The site on this actinomycete thioredoxin posed a problem of mixed chemistry. A strand and its neighboring helices presented aliphatic and aromatic side chains among glutamines, an aspartate and exposed backbone groups. A binder had to cover the nonpolar surface without leaving buried polar groups short of hydrogen bonds.

The target sequence was: MATQTLTSQNFDEIVTGNDVVLVDFWADWCGPCKAFAPTFETSSEQHPDVVHGKVDTEAEQSLAAAANIRSIPTIMAFREGVLVFAQPGALPPAALEDLVSQVKGLDMDDVRKQLAEQEQQQQQS

The starting binder, a 114-residue nanobody, was: QVQLVETGGGLVQPGGSLRLSCTASGFSVEELNMTWYRQAPGKQRELVAVIFSVGNITNYTDSVRGRFTISRDNTKNMVYLQMNSLKPEDTAVYYCNVFGSDSWGQGTQVTVSS

This is the structural model for those sequences.
Amino acid sequence: MATQTLTSQNFDEIVTGNDVVLVDFWADWCGPCKAFAPTFETSSEQHPDVVHGKVDTEAEQSLAAAANIRSIPTIMAFREGVLVFAQPGALPPAALEDLVSQVKGLDMDDVRKQLAEQEQQQQQS
Amino acid sequence: QVQLVETGGGLVQPGGSLRLSCTASGFSVEELNMTWYRQAPGKQRELVAVIFSVGNITNYTDSVRGRFTISRDNTKNMVYLQMNSLKPEDTAVYYCNVFGSDSWGQGTQVTVSS
Repeated sequence: MATQTLTSQNFDEIVTGNDVVLVDFWADWCGPCKAFAPTFETSSEQHPDVVHGKVDTEAEQSLAAAANIRSIPTIMAFREGVLVFAQPGALPPAALEDLVSQVKGLDMDDVRKQLAEQEQQQQQS
Repeated sequence: QVQLVETGGGLVQPGGSLRLSCTASGFSVEELNMTWYRQAPGKQRELVAVIFSVGNITNYTDSVRGRFTISRDNTKNMVYLQMNSLKPEDTAVYYCNVFGSDSWGQGTQVTVSS
């Protein structure tokens, strides 16, 4: 098994210490979460250079709240410790592959500029 | 009724430009990760561009980087693909979609030919 359990105790270290981190927020009561789990596990085996983290939202309620999780499953991607993707819902295998490729291809200097501009516009609204 | 409709395709000479439009109805594009894909005859559909919900971060496949620009207009609930310096290899049907969706519209044909 190549996926890794993330908790409030290790989340920051994992996310900031690795180039690409994908996170699957899930719960045992969530049917679609369980249906997605094999796809996420397969991706973790195909991309050992990408951390595939799982957060049990029932066990980690404070972490899920801090991440602003409003529905599950939710998939997040971090590049160099920066959140660059968040979307509710499972992803089909081809889309998860595309996500990995897009995150790896990001120019993080440009990403940081884009995020700073977005934050400024939100303060003016 | 959820729907995405692509328009703006056509026949253009190499070096030309086109702007594709994607009109969404039944849902808002504002907080979604939106994509453009293309499919040339006899090939698999390939991702061309994405605009992420996080900070409107954009990214592109290498063959179009610097030539194509994805954007969105939340007030019109539309996504665009500005295509510049078009090449014959850009000839394809172009599709707009939500990232990860298997529900495809009819697309819009782009033909780059002298």

Residues are numbered sequentially along each chain, without an antibody numbering scheme. All complexes were modeled, and every binding outcome is a prediction from those models, not a measurement.

In the starting model, the binder's CDR2 loop set Phe52, Val54 and Ile57 against the target's strand residues Leu83 to Phe85, with Ile57 also reaching helical Val111 and Leu115. The binder's Asn33, in CDR1, hydrogen-bonded to the target's Ala86 and Gln87, and its Asn59 to the target's Gln102. Phe99 of CDR3 lay against the target's Phe85, Leu91, Ala95, Asp98 and Leu99. From the framework, Tyr37, Leu47 and nearby CDR2 residue Val50 met the helix bearing the target's Asp98 and Gln102. Each step made substitutions in the baseline, the best design up to that point, and was compared with it.

The first step, S53V, left predicted binding essentially unchanged. The CDR2 serine had hydrogen-bonded to the backbone of the target's Ala86, whereas valine made no lasting contact. That bond apparently contributed little, and the baseline stayed as it was.

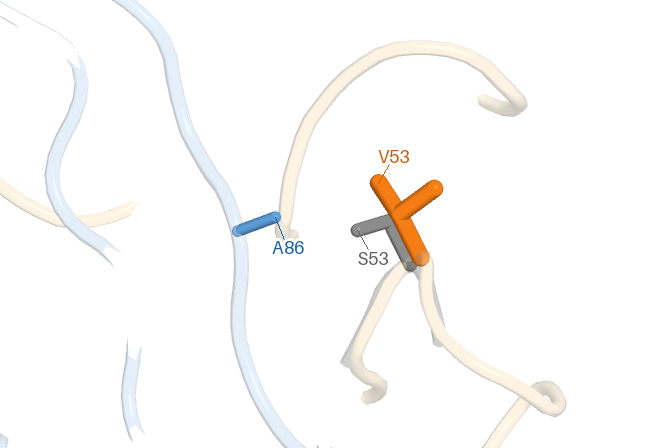
S53V beside the target's Ala86, with the old side chain in gray, the new one in orange and target residues in blue. The close-ups each come from a single predicted structure, whose polar contacts are dashed; the text counts only contacts that most of the models share.

With F52I, computed binding went down sharply. Isoleucine still met the target's Phe85 and added Val84, but the binder's Leu47, Val54 and Asn59 each lost a packing contact. A branched side chain probably could not replace the flat ring without unsettling its neighbors.

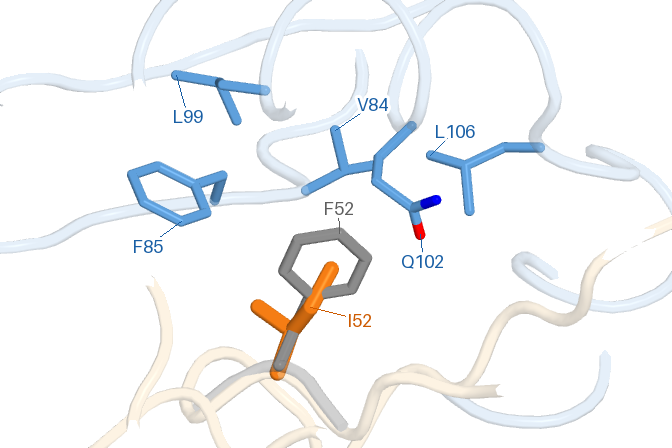
F52I with the target's Val84, Phe85, Leu99, Gln102 and Leu106.

D102E, in CDR3, was predicted to improve binding. Aspartate had only grazed Pro92 in a target loop, while glutamate packed against it. The extra methylene presumably supplied the reach without altering the charge. This design became the baseline.

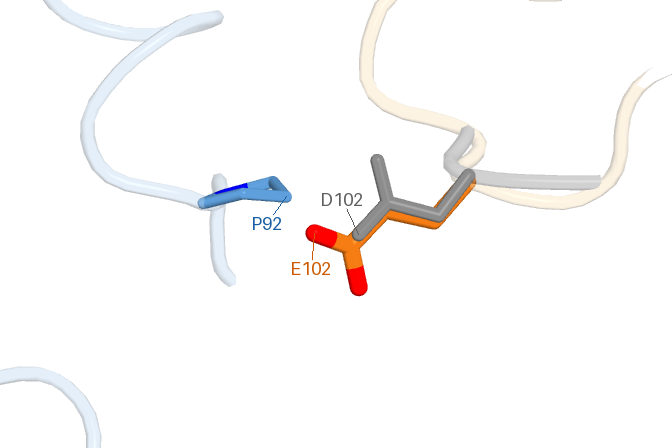
D102E next to the target's Pro92.

G100P greatly reduced predicted binding. Proline gave CDR3 firmer contact with the target's Leu91 and Ala95, and the binder's Thr58 gained hydrogen bonds to Gln114. However, the binder's Tyr37 lost its bond to Asp98, and Asn59 lost one to the target's Gln102. The rigid ring may have bought local packing by shifting the whole binder.

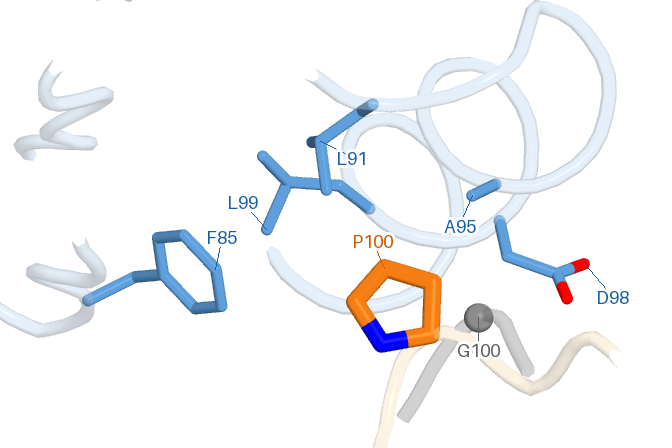
G100P with the target's Phe85, Leu91, Ala95, Asp98 and Leu99, the old binder overlaid on the new pose.

The pair F52I/I57V was predicted to impair binding severely. No reliable docking emerged, so the new contacts could not be read. Both substitutions shrank side chains that had covered the target strand, but F52I had already been costly alone, leaving the effect of Val57 unknown.

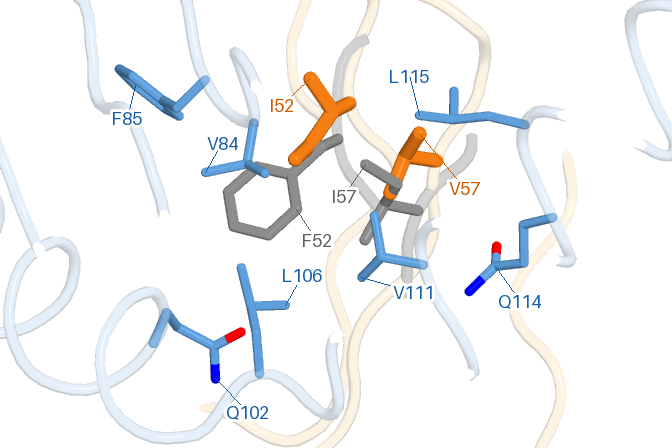
F52I/I57V with the target's Val84, Phe85, Val111 and Leu115.

After F52L/I57L, computed binding fell steeply. Leu57 retained the target's Val84, Val111 and Leu115 and added Gln114, whereas Leu52 only brushed Phe85. Loss of the aromatic ring was the likelier cause, although the two substitutions were not separated.

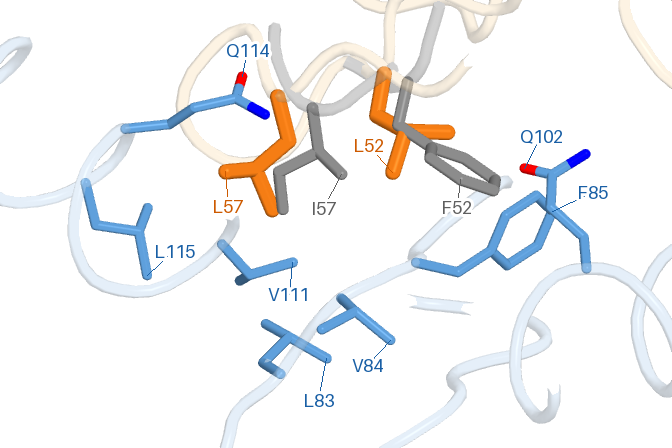
F52L/I57L with the target's Val84, Phe85, Val111, Gln114 and Leu115.

S53V, now made in the baseline carrying Glu102, again had no appreciable effect on predicted binding. Here the serine scarcely reached the target's Ala86, and valine found no steady partner. The substitution was not retained.

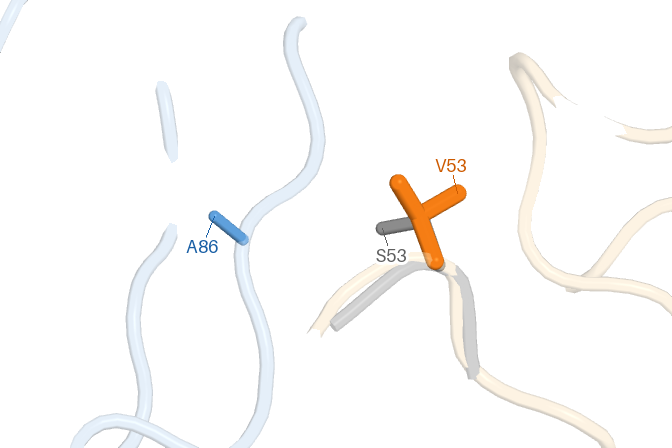
S53V near the target's Ala86.

Predicted binding was reduced by V54S. Valine had rested on the target's Leu83, Val84 and Phe85. Serine hydrogen-bonded to the Leu83 backbone but packed only against Val84, which suggested that nonpolar coverage of this strand was worth more than an added polar bond.

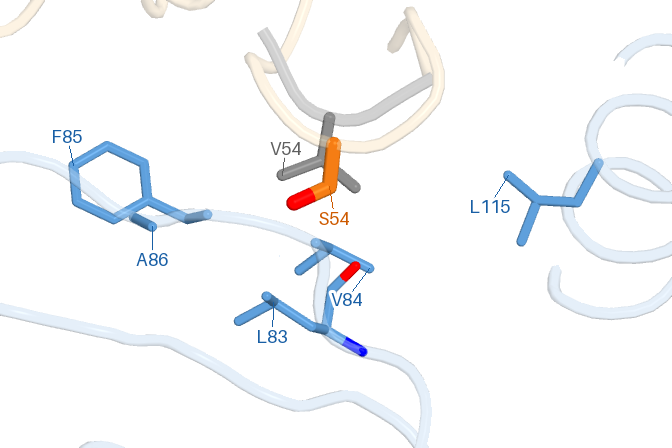
V54S against the target's Leu83, Val84, Phe85 and Ala86.

T58I/N59K/G100A brought a large drop in computed binding. Ile58 gained a backbone hydrogen bond to the target's Gln114, and Ala100, like glycine, made only glancing contacts. Lys59 lay on the target's Gly105 and Leu106, giving up asparagine's bonds to both the backbone and side chain of Gln102. The binder's Asn33 also lost its bond to Ala86. These missing bonds offered a plausible explanation, but no single substitution could be blamed.

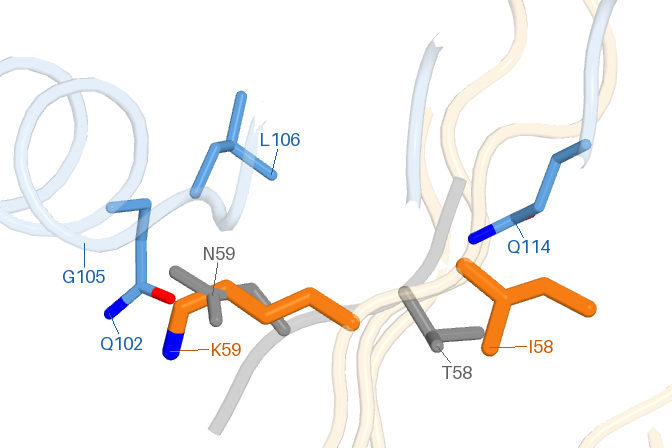
N59K and T58I with the target's Gln102, Gly105, Leu106 and Gln114.

With S53V/G55L, computed binding went up. Glycine, lacking a side chain, had hardly engaged the target helix, but Leu55 packed against its Leu115 and Gln118, while the binder's Ile57 let go of Leu115. Val53 still had no steady contact and had been neutral alone, so the gain most likely came from the surface buried by leucine. Both substitutions entered the baseline.

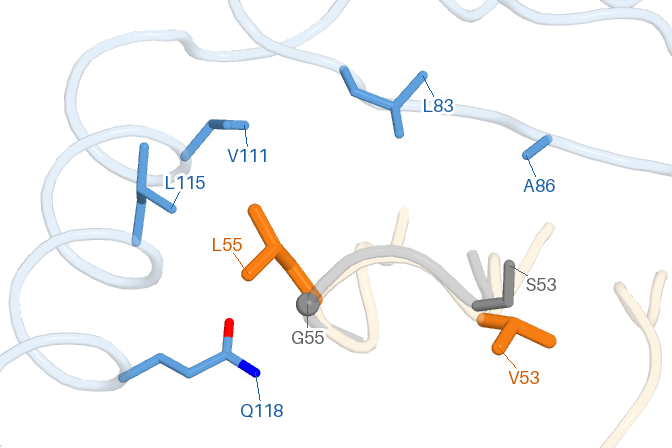
S53V/G55L with the target's Ala86, Val111, Leu115 and Gln118.

N33S was predicted to impair binding. Asparagine had packed on the target's Phe85 while hydrogen-bonding to the Ala86 backbone and to Gln87. Serine kept none of these interactions, probably because it was too short, and new packing elsewhere did not compensate.

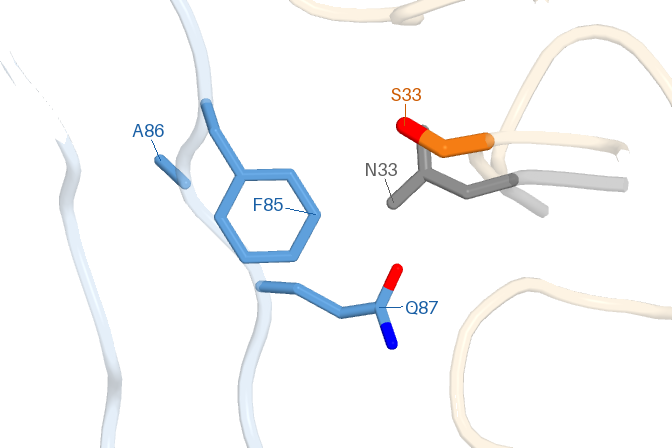
N33S with the target's Phe85, Ala86 and Gln87.

For N33R/F52Y/N59L, predicted binding was much reduced. The model gave no trustworthy arrangement of the two proteins. Both hydrogen-bonding asparagines had been replaced at once, so the result said little about tyrosine at binder position 52.

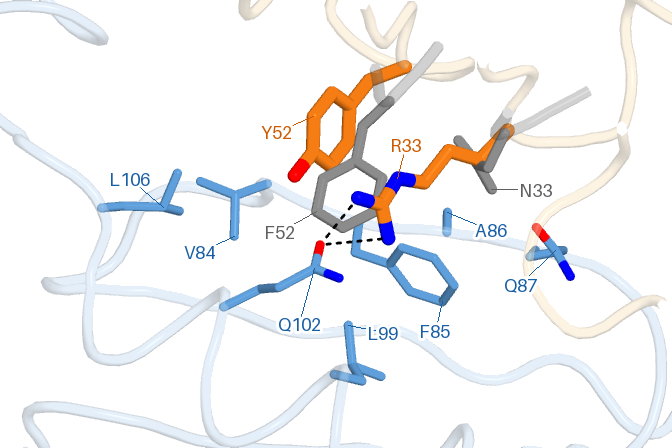
N33R and F52Y with the target's Phe85, Ala86, Gln87 and Gln102.

N33L/V54L lowered computed binding substantially. Again the binder could not be placed with confidence. Leucine has no side-chain group able to reproduce the bonds of Asn33, and the larger residue at position 54 may have crowded the target strand, but neither explanation was tested separately.

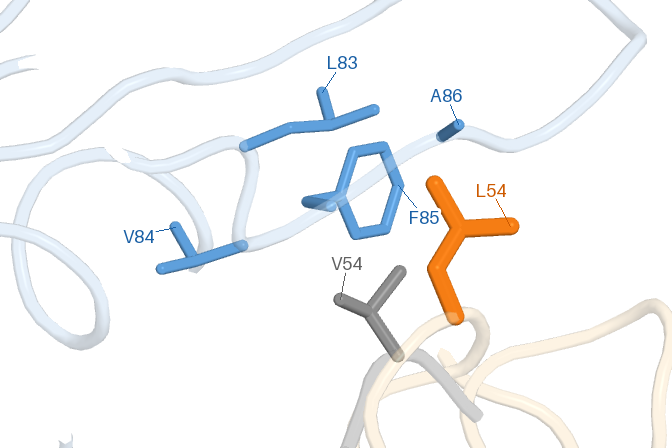
V54L with the target's Leu83, Val84, Phe85 and Ala86.

Computed binding went far down with F52D/I57F/E102F. Asp52 put a charge beside the target's nonpolar Val84 and Phe85 and made little contact, and the binder's Val54 slipped off both residues. Phe57 kept Val84 and Val111 and exchanged Leu106 for Gln114, while the binder's Phe102 lost glutamate's close contact with Pro92. Several losses thus coincided.

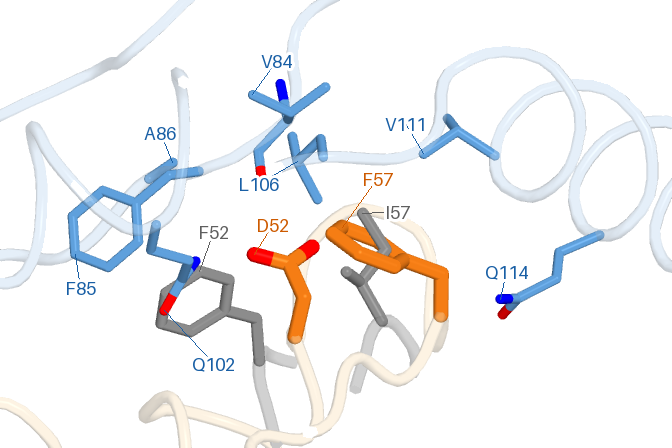
F52D and I57F with the target's Val84, Phe85, Leu106, Val111 and Gln114.

N33L/F52Q/G100D was predicted to impair binding greatly. No dependable complex was available to explain why. The substitutions did, however, remove a polar partner of the target strand, take away the ring next to Phe85 and introduce a charge near Leu91 and Ala95.

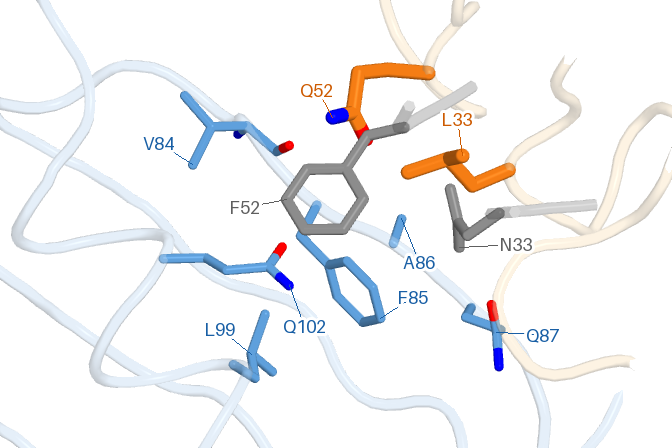
N33L and F52Q with the target's Val84, Phe85, Ala86 and Gln87.

L55H reduced predicted binding. Histidine stayed on the target's Leu115, but packing against Gln118 gave way to a hydrogen bond from the binder's backbone. The polar ring seemed a poorer match than leucine for this helical surface.

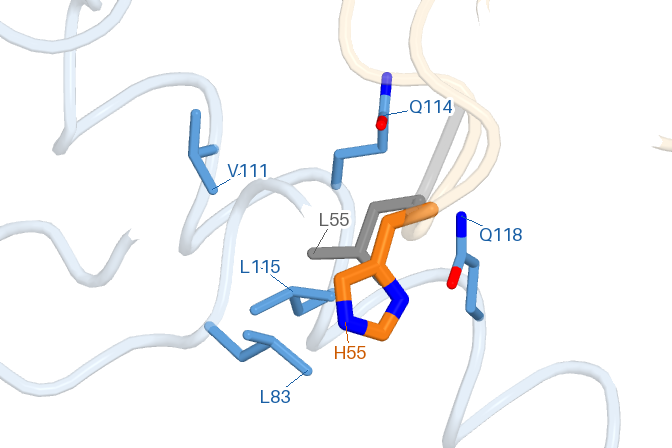
L55H with the target's Val111, Gln114, Leu115 and Gln118.

After S28T, predicted binding was about the same. Neither side chain at this CDR1 position engaged the target consistently, and the baseline kept its serine.

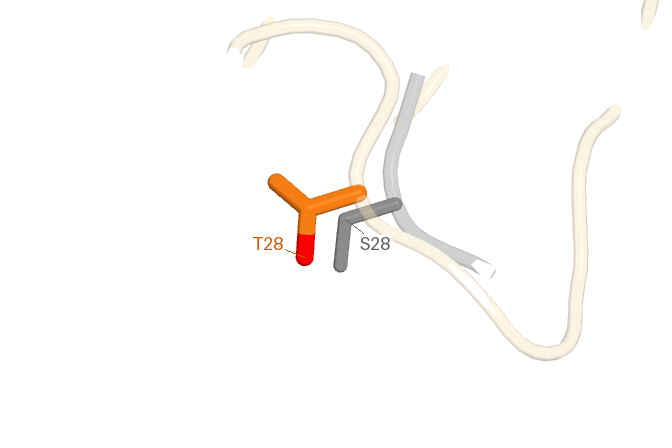
S28T, with no target residue near enough to be drawn.

Predicted binding was improved by L32Y/F52W/I57L. Trp52 preserved the contact with the target's Phe85 and extended to Gln102. Leu57 held Val84 and Val111 but gave up Leu106, and Tyr32 in CDR1, like the leucine before it, had no steady target contact. The broader aromatic ring was an attractive explanation, though it was never tested alone. All three substitutions joined the baseline.

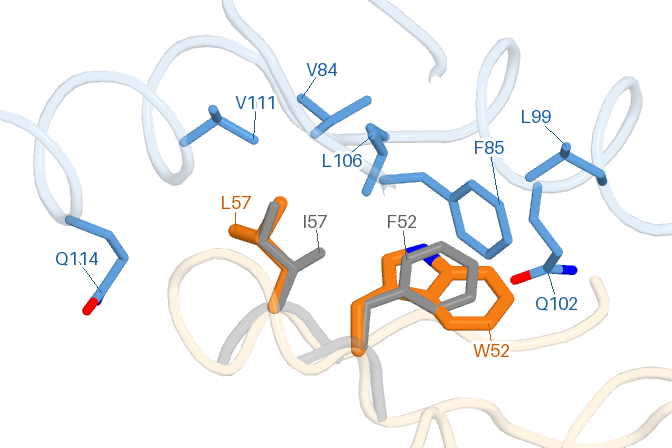
F52W and I57L with the target's Val84, Phe85, Gln102 and Val111.

L55I/L57P/T58V caused computed binding to fall markedly. Ile55 kept the target's Leu115 but moved from Gln114 and Gln118 toward Val84 and Val111. Pro57 traded Val84 for Leu106, which the binder's Asn59 lost, and Val58 made no lasting contact. Proline and the branched residues may have reshaped CDR2, and new contacts from the binder's Tyr32 and Asn56 did not offset the change.

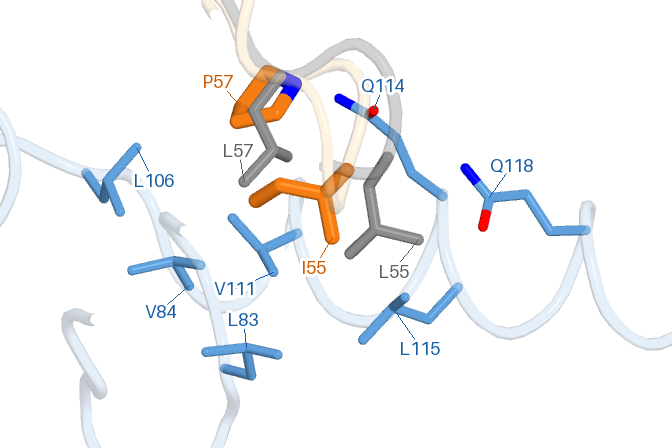
L55I and L57P with the target's Val84, Leu106, Val111, Gln114, Leu115 and Gln118.

The best design overall therefore carried L32Y/F52W/S53V/G55L/I57L/D102E. Its interface was modeled with confidence, and its predicted binding was greatly improved over that of the starting nanobody.

Its sequence was: QVQLVETGGGLVQPGGSLRLSCTASGFSVEEYNMTWYRQAPGKQRELVAVIWVVLNLTNYTDSVRGRFTISRDNTKNMVYLQMNSLKPEDTAVYYCNVFGSESWGQGTQVTVSS

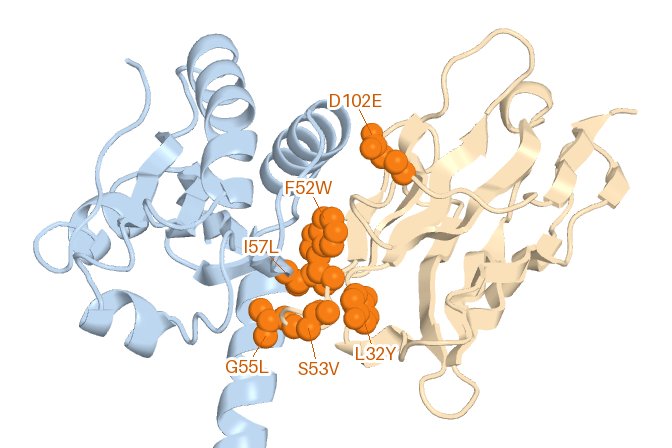
The final complex, with the target in pale blue, the binder in pale orange and side chains that differ from the start as orange spheres.

The predictions favored a binder that covered this target's nonpolar strand and helices while preserving its polar anchors. At binder position 52 they favored an aromatic ring against the target's Phe85, with tryptophan in the best design. Aliphatic residues suited the rest of that patch: Val54 on the strand, Leu55 on the helix bearing Leu115 and Gln118, and isoleucine or leucine at 57 against Val84 and Val111. The binder's Asn33 supplied hydrogen bonds to Ala86 and Gln87, its Asn59 bonded to the target's Gln102, and its Glu102 reached Pro92. The binder's Phe99, Tyr37, Leu47 and Val50 also carried the interface but were never varied, while positions 28 and 53 tolerated the substitutions tried.

The predictions disfavored isoleucine at 52, serine at 33 or 54, histidine at 55 and proline at 100. Every design that lost the aromatic ring at 52, either interface asparagine or Gly100 had reduced computed binding, although many carried other substitutions too. A new contact tended to help only when the existing packing and hydrogen bonds largely survived it.